An arginine on one of the target's helices is the most distinctive residue of this site, a long, charged side chain set among phenylalanines, leucines and an isoleucine. The target is a sigma-70 factor of DNA-directed RNA polymerase from Bacillales, possibly just one domain of it, and the binder is a helical miniprotein of 71 residues. Every structure and every statement about binding here comes from computational prediction, with nothing measured.

Target sequence: MKEKQDAELMRLVNEKHSHALEELYDRYIKLVYGFVMKFCNGNEDKAKEIIQLVFLRLWTTNSLYDPNQGSFVNWLLTITRNICIDYHRKEKRHTQQHQEEHEEIADPANEIEQRVNTSNIAEAKNKLPTAQRKLIDLLYWKGYSLSEIAKLEQEPLGTIKSRLHQALKGLRKHLKLEDIK

Starting binder: MSEEQEEFKLELEAAELQFDLLVPEDDVSEKVKKVRKLFEKLFKIVETDLEEAKELFDELEDLMAEVAKNR

Backbone model:
Amino acid sequence: MKEKQDAELMRLVNEKHSHALEELYDRYIKLVYGFVMKFCNGNEDKAKEIIQLVFLRLWTTNSLYDPNQGSFVNWLLTITRNICIDYHRKEKRHTQQHQEEHEEIADPANEIEQRVNTSNIAEAKNKLPTAQRKLIDLLYWKGYSLSEIAKLEQEPLGTIKSRLHQALKGLRKHLKLEDIK
Amino acid sequence: MSEEQEEFKLELEAAELQFDLLVPEDDVSEKVKKVRKLFEKLFKIVETDLEEAKELFDELEDLMAEVAKNR
Repeated sequence: MKEKQDAELMRLVNEKHSHALEELYDRYIKLVYGFVMKFCNGNEDKAKEIIQLVFLRLWTTNSLYDPNQGSFVNWLLTITRNICIDYHRKEKRHTQQHQEEHEEIADPANEIEQRVNTSNIAEAKNKLPTAQRKLIDLLYWKGYSLSEIAKLEQEPLGTIKSRLHQALKGLRKHLKLEDIK
Repeated sequence: MSEEQEEFKLELEAAELQFDLLVPEDDVSEKVKKVRKLFEKLFKIVETDLEEAKELFDELEDLMAEVAKNR
């Protein structure tokens, strides 16, 4: 995995090879964390939620990265930016929803799908065994690599990677993700 | 400032942050200079002419994609 190009890793992620997502995470977690923390003005709880959504989006997306459109870093930052904006819009809608209910606007399909995805992630995560749930939370806390988590938990890196593999399988099973394309 | 203007300004700020992360500060290429000049103009007009700002942002995104292709 370490010698593979980003485009090949992302193709493997689309094919649901969890080791490819592990490698992309290790390469890019510091970059994604830096962007999201700046967007959130240092709000760590908000940033943690957004970062989880970013890597879950990579795991669940049917979109292929196209090297002819630019670098993988730029593609990943575009996805990260869009998730940050979408998160902000949902946060704002919850605050102002009562004032606009008279105007109908509901995009019911989009809003329901987005609410279900957010609720499904929390619900699916809660269905995981405790060790797997703890690992998911640690991955998205302060931008730790898998090696750093292994040292923090005092466990072999291979054990952490195996636990992540099982966690991702569990999340996919419990999210009821439909292959939209 | 309207809600639509505030959301668009947030999109501009996020796009500029992305560009800053992609492109080194010492890159003085003509296309990079044009992108930064367009950001300056966009931040000036977002409050007064949102429709022109949206059109200019589409042009800016195309230029940013061209710059990203070489990075």

That arginine is the target's Arg81. The binder lays its first helix across the site, with Ala14, Ala15 and Gln18 next to Arg81 and with Leu10, Leu17 and Leu21 against largely hydrophobic surface. Its third helix adds contacts through Glu61 and Ala68. Each mutant is made from the best design so far, called the baseline, and is compared with it.

The leucine 22 to methionine mutant is predicted to bind less well than the baseline. The binder's Leu22 rests against the target's Asn74, and methionine keeps that contact while also reaching the target's Leu77. Touching more of the target is no guarantee of a gain, and leucine's compact, branched shape may simply fit better.

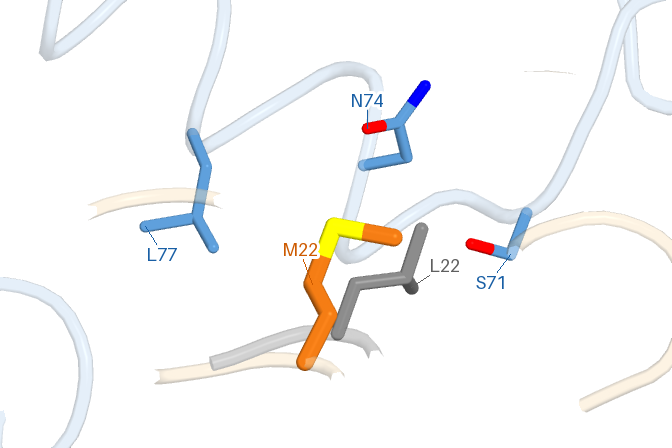
Leucine 22 to methionine beside the target's Ser71, Asn74 and Leu77, with the old side chain in gray, the new one in orange and target residues in blue. Each close-up shows one of several predicted models, with close polar atoms joined by dashes; the text follows the consensus of the predictions, so the two can differ.

Changing leucine 21 to valine appears detrimental to predicted binding. Leucine fills a hydrophobic patch formed by the target's Leu31, Phe35 and Leu77. Valine, one carbon shorter, reaches only Leu77, which suggests that this position needs length as well as a nonpolar surface.

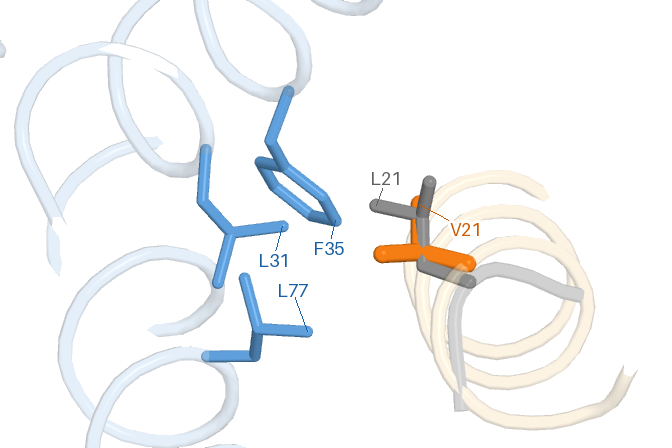
Leucine 21 to valine, with the target's Leu31, Phe35 and Leu77.

The binder bearing alanine 68 to glutamine underperforms the baseline in the prediction. Alanine sits snugly against the target's Asn74, whereas glutamine only grazes it. Elsewhere, the binder's Leu22 gains contact with Leu77, but its Glu61 loses a salt bridge to Arg81. The larger side chain may disturb how the third helix settles on the target.

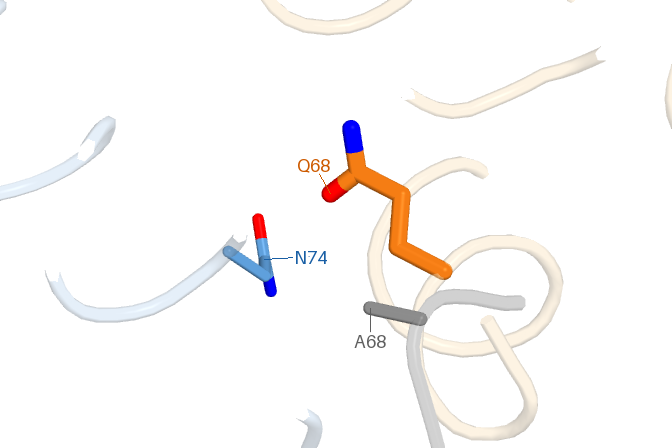
Alanine 68 to glutamine, with the target's Asn74.

Changing alanine 14 to isoleucine sharply lowers the binder's computed affinity. Alanine's methyl group lies against the target's Phe39 and Arg81, while the mutant cannot be placed on the target with confidence. Probably the gap is too tight for a bulky, branched side chain.

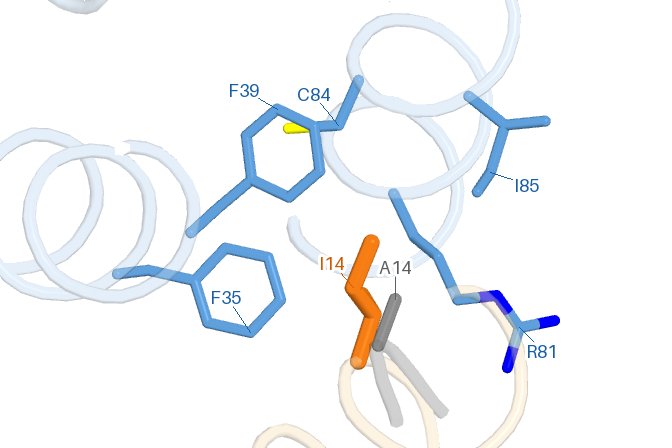
Alanine 14 to isoleucine, with the target's Phe35, Phe39, Arg81, Cys84 and Ile85.

With glutamate 13 changed to serine, predicted affinity falls steeply. The binder's Glu13 has no consistent contact with the target, yet the mutant lacks a reliable bound position, so the contacts do not explain the result. One possibility is that serine, a poorer helix former, weakens the helix that holds most of the interface.

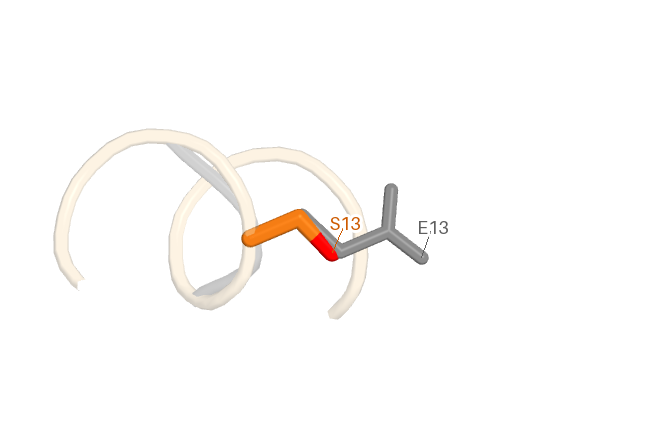
Glutamate 13 to serine, with the mutant laid onto the earlier design's pose and no target residue near enough to draw.

The glutamine 18 to methionine mutant's modelled binding falls far short of the baseline. Glutamine hydrogen-bonds to the target's Asn74, including its backbone, and to Thr78 and Arg81, while also lying against Leu77. Methionine is similar in length but lacks the amide that both donates and accepts hydrogen bonds. No dependable complex emerges, plausibly because that network is gone.

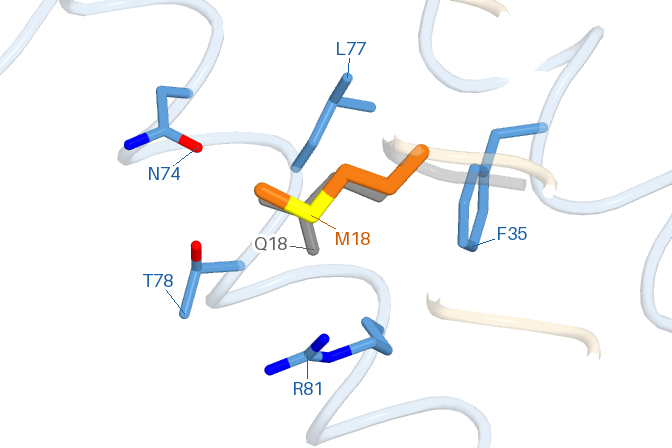
Glutamine 18 to methionine, with the target's Phe35, Asn74, Leu77, Thr78 and Arg81.

Changing glutamate 11 to isoleucine appears inconsequential for predicted binding. Glutamate touches the target's Ile85 and forms a salt bridge with Arg89, and isoleucine keeps only the Ile85 contact. The bridge may be dispensable because the binder's Glu7 also pairs with Arg89. The baseline keeps its glutamate.

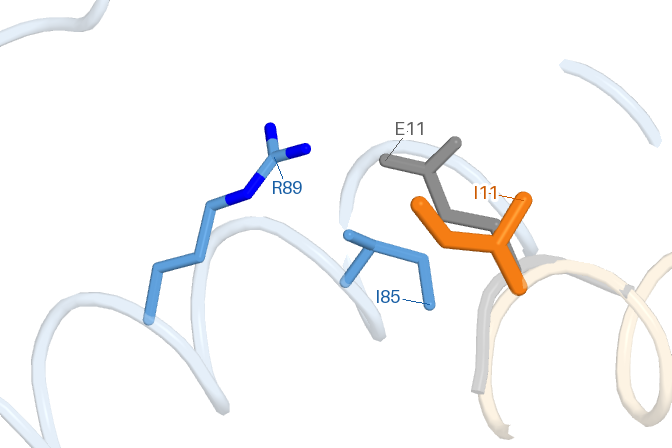
Glutamate 11 to isoleucine, with the target's Ile85 and Arg89.

The binder bearing leucine 17 to isoleucine is predicted to outperform the baseline. Leucine lies against the target's Phe35 and Lys38, and isoleucine retains both while adding Phe39. The two side chains have the same atoms, so the gain probably comes from shape, with a branch nearer the backbone fitting the aromatic surface better. This mutant becomes the baseline.

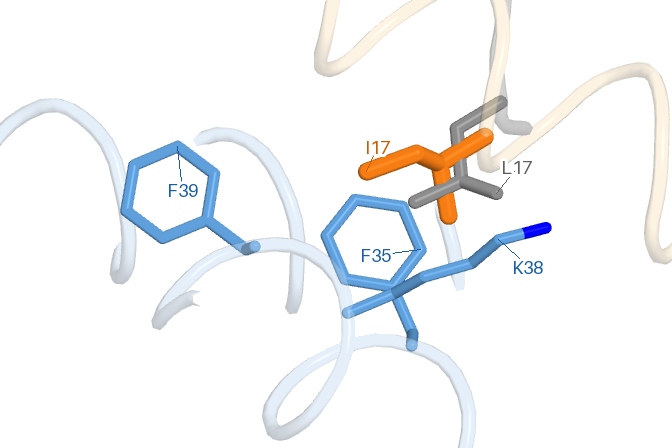
Leucine 17 to isoleucine, with the target's Phe35, Lys38 and Phe39.

Changing glutamine 18 to leucine greatly decreases the expected affinity. Leucine cannot reproduce glutamine's hydrogen bonds to the target's Asn74, Thr78 and Arg81, and again the way the binder docks becomes uncertain. Flexible and branched nonpolar side chains fare equally poorly here, which points to the polar amide as the feature that matters.

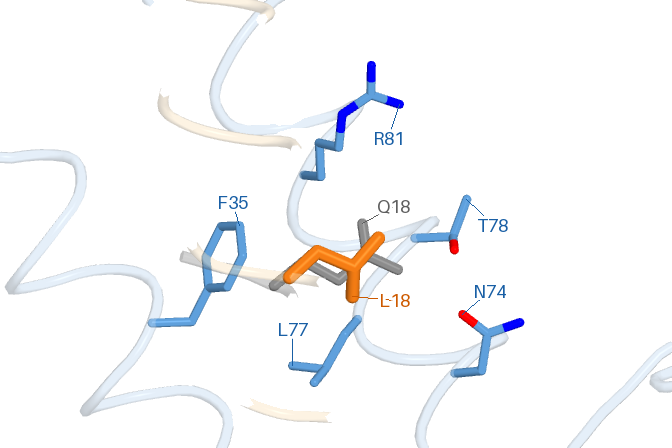
Glutamine 18 to leucine, with the target's Phe35, Asn74, Leu77, Thr78 and Arg81.

With leucine 22 changed to tyrosine, computed affinity drops a long way. Both residues lie against the target's Asn74, so the contacts alone do not account for the loss. Taken with methionine, the result suggests that this spot disfavors side chains longer than leucine, especially a rigid ring.

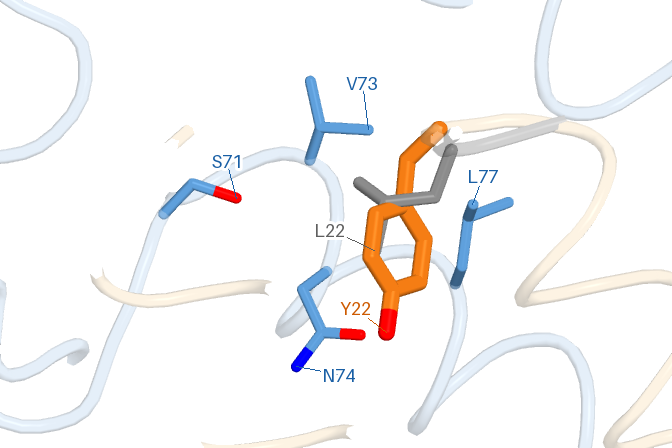
Leucine 22 to tyrosine, with the target's Ser71, Val73, Asn74 and Leu77.

The arginine 71 to tyrosine mutant's predicted binding surpasses the baseline. This is the binder's C-terminal residue, and as arginine it only brushes the target's Ser71, which happens to share its number. As tyrosine, it hydrogen-bonds to that serine through its backbone. Since the ring does not make the bond, the benefit may be indirect, perhaps a better placed chain end. The change is carried forward.

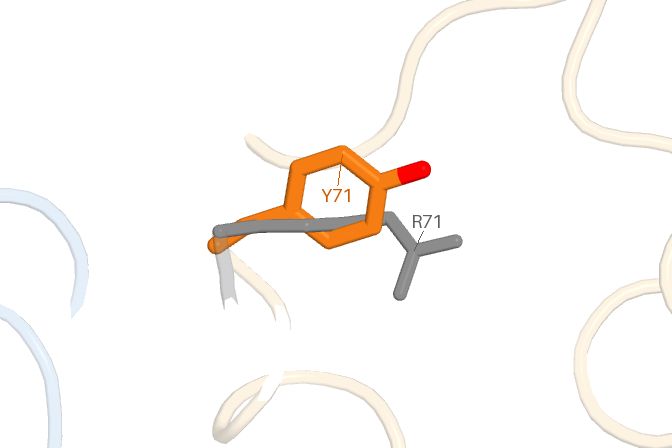
Arginine 71 to tyrosine in the binder, with no target residue close enough to be drawn.

Changing alanine 15 to leucine appears beneficial to modelled binding. In the current baseline the alanine scarcely reaches the target's Arg81, whereas leucine packs against it. An arginine has a nonpolar stem beneath its charged tip, and covering it may be what helps. The binder's Asp20 also gains a salt bridge to Lys38, while its Glu3 loses both packing and a salt bridge with Lys92, and its Glu61 loses the bridge to Arg81. Leu15 joins the baseline.

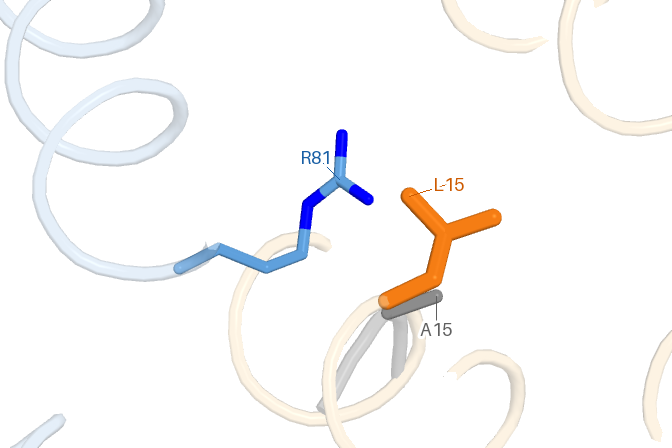
Alanine 15 to leucine, with the target's Arg81.

The binder bearing aspartate 20 to glutamate performs like the baseline in the prediction. Either acid forms a salt bridge with the target's Lys38, whose flexible side chain can presumably adjust to the extra length. Aspartate stays.

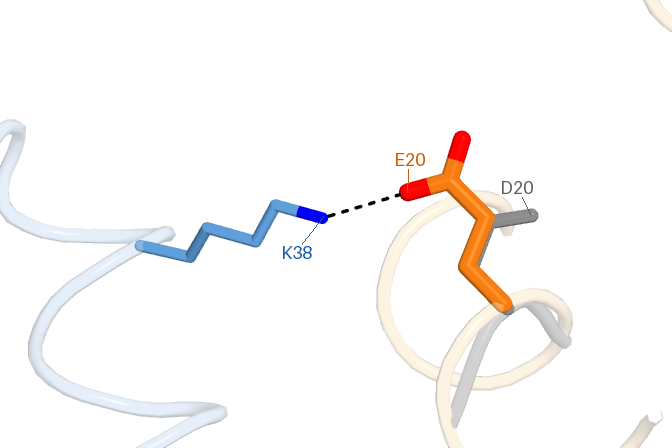
Aspartate 20 to glutamate, with the target's Lys38.

Changing leucine 10 to isoleucine leaves the predicted affinity about the same. Both side chains rest on the target's Phe39 and His88. The swap that helps at position 17 finds no new partner here, and leucine is retained.

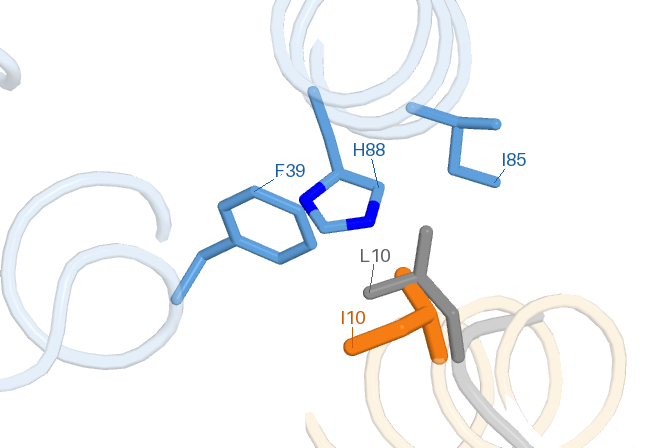
Leucine 10 to isoleucine, with the target's Phe39, Ile85 and His88.

With serine 29 changed to threonine, the expected affinity holds steady. Neither residue makes lasting contact with the target from this binder loop. The binder's Glu3 regains its salt bridge to Lys92 with no evident benefit, and the change is not kept.

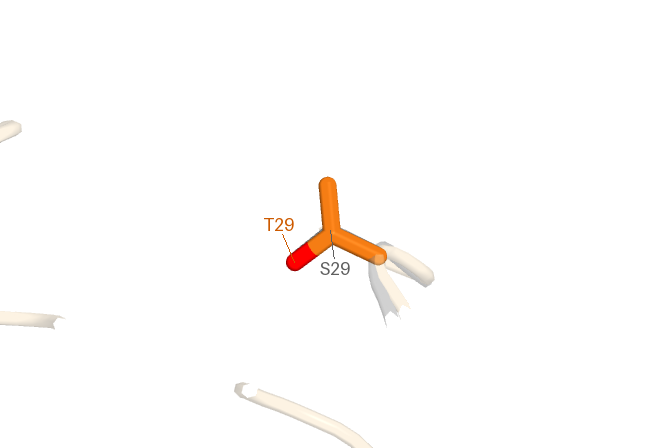
Serine 29 to threonine, with no target residue within drawing range.

The best design overall combines leucine 17 to isoleucine, arginine 71 to tyrosine and alanine 15 to leucine. It is predicted to bind far better than the starting binder, with a confidently modelled interface.

Final binder: MSEEQEEFKLELEALEIQFDLLVPEDDVSEKVKKVRKLFEKLFKIVETDLEEAKELFDELEDLMAEVAKNY

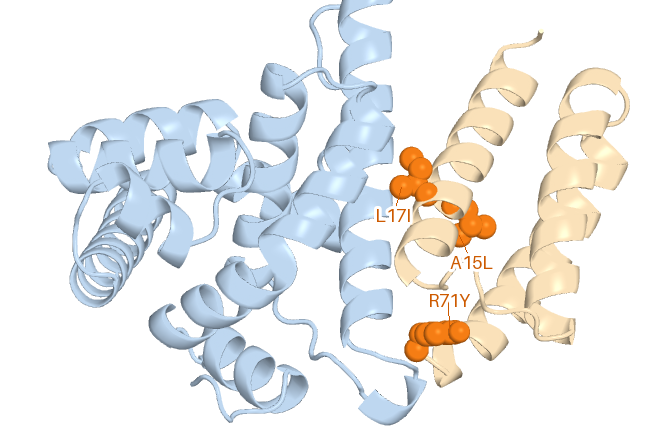
The whole final complex, with the target in pale blue, the binder in pale orange and the side chains that differ from the start as orange spheres.

The predictions favor a binder whose first helix carries a polar anchor among closely fitted nonpolar side chains. The anchor is glutamine at 18, bonded to the target's Asn74, Thr78 and Arg81. Around it, they favor a small alanine at 14, leucine at 15 against Arg81, isoleucine at 17 on Phe35 and Phe39, and leucine at 21 spanning Leu31, Phe35 and Leu77. Leucine at 22 and alanine at 68 suit the target's Asn74, and tyrosine is preferred to arginine at the binder's C-terminus.

There is more latitude elsewhere. Position 10 takes leucine or isoleucine, position 20 takes either acid opposite the target's Lys38, and position 11 can give up its bridge to Arg89. The predictions argue against nonpolar replacements at 18, added bulk at 14, 22 or 68, a shorter side chain at 21, and serine at 13, even though that position has no steady contact with the target.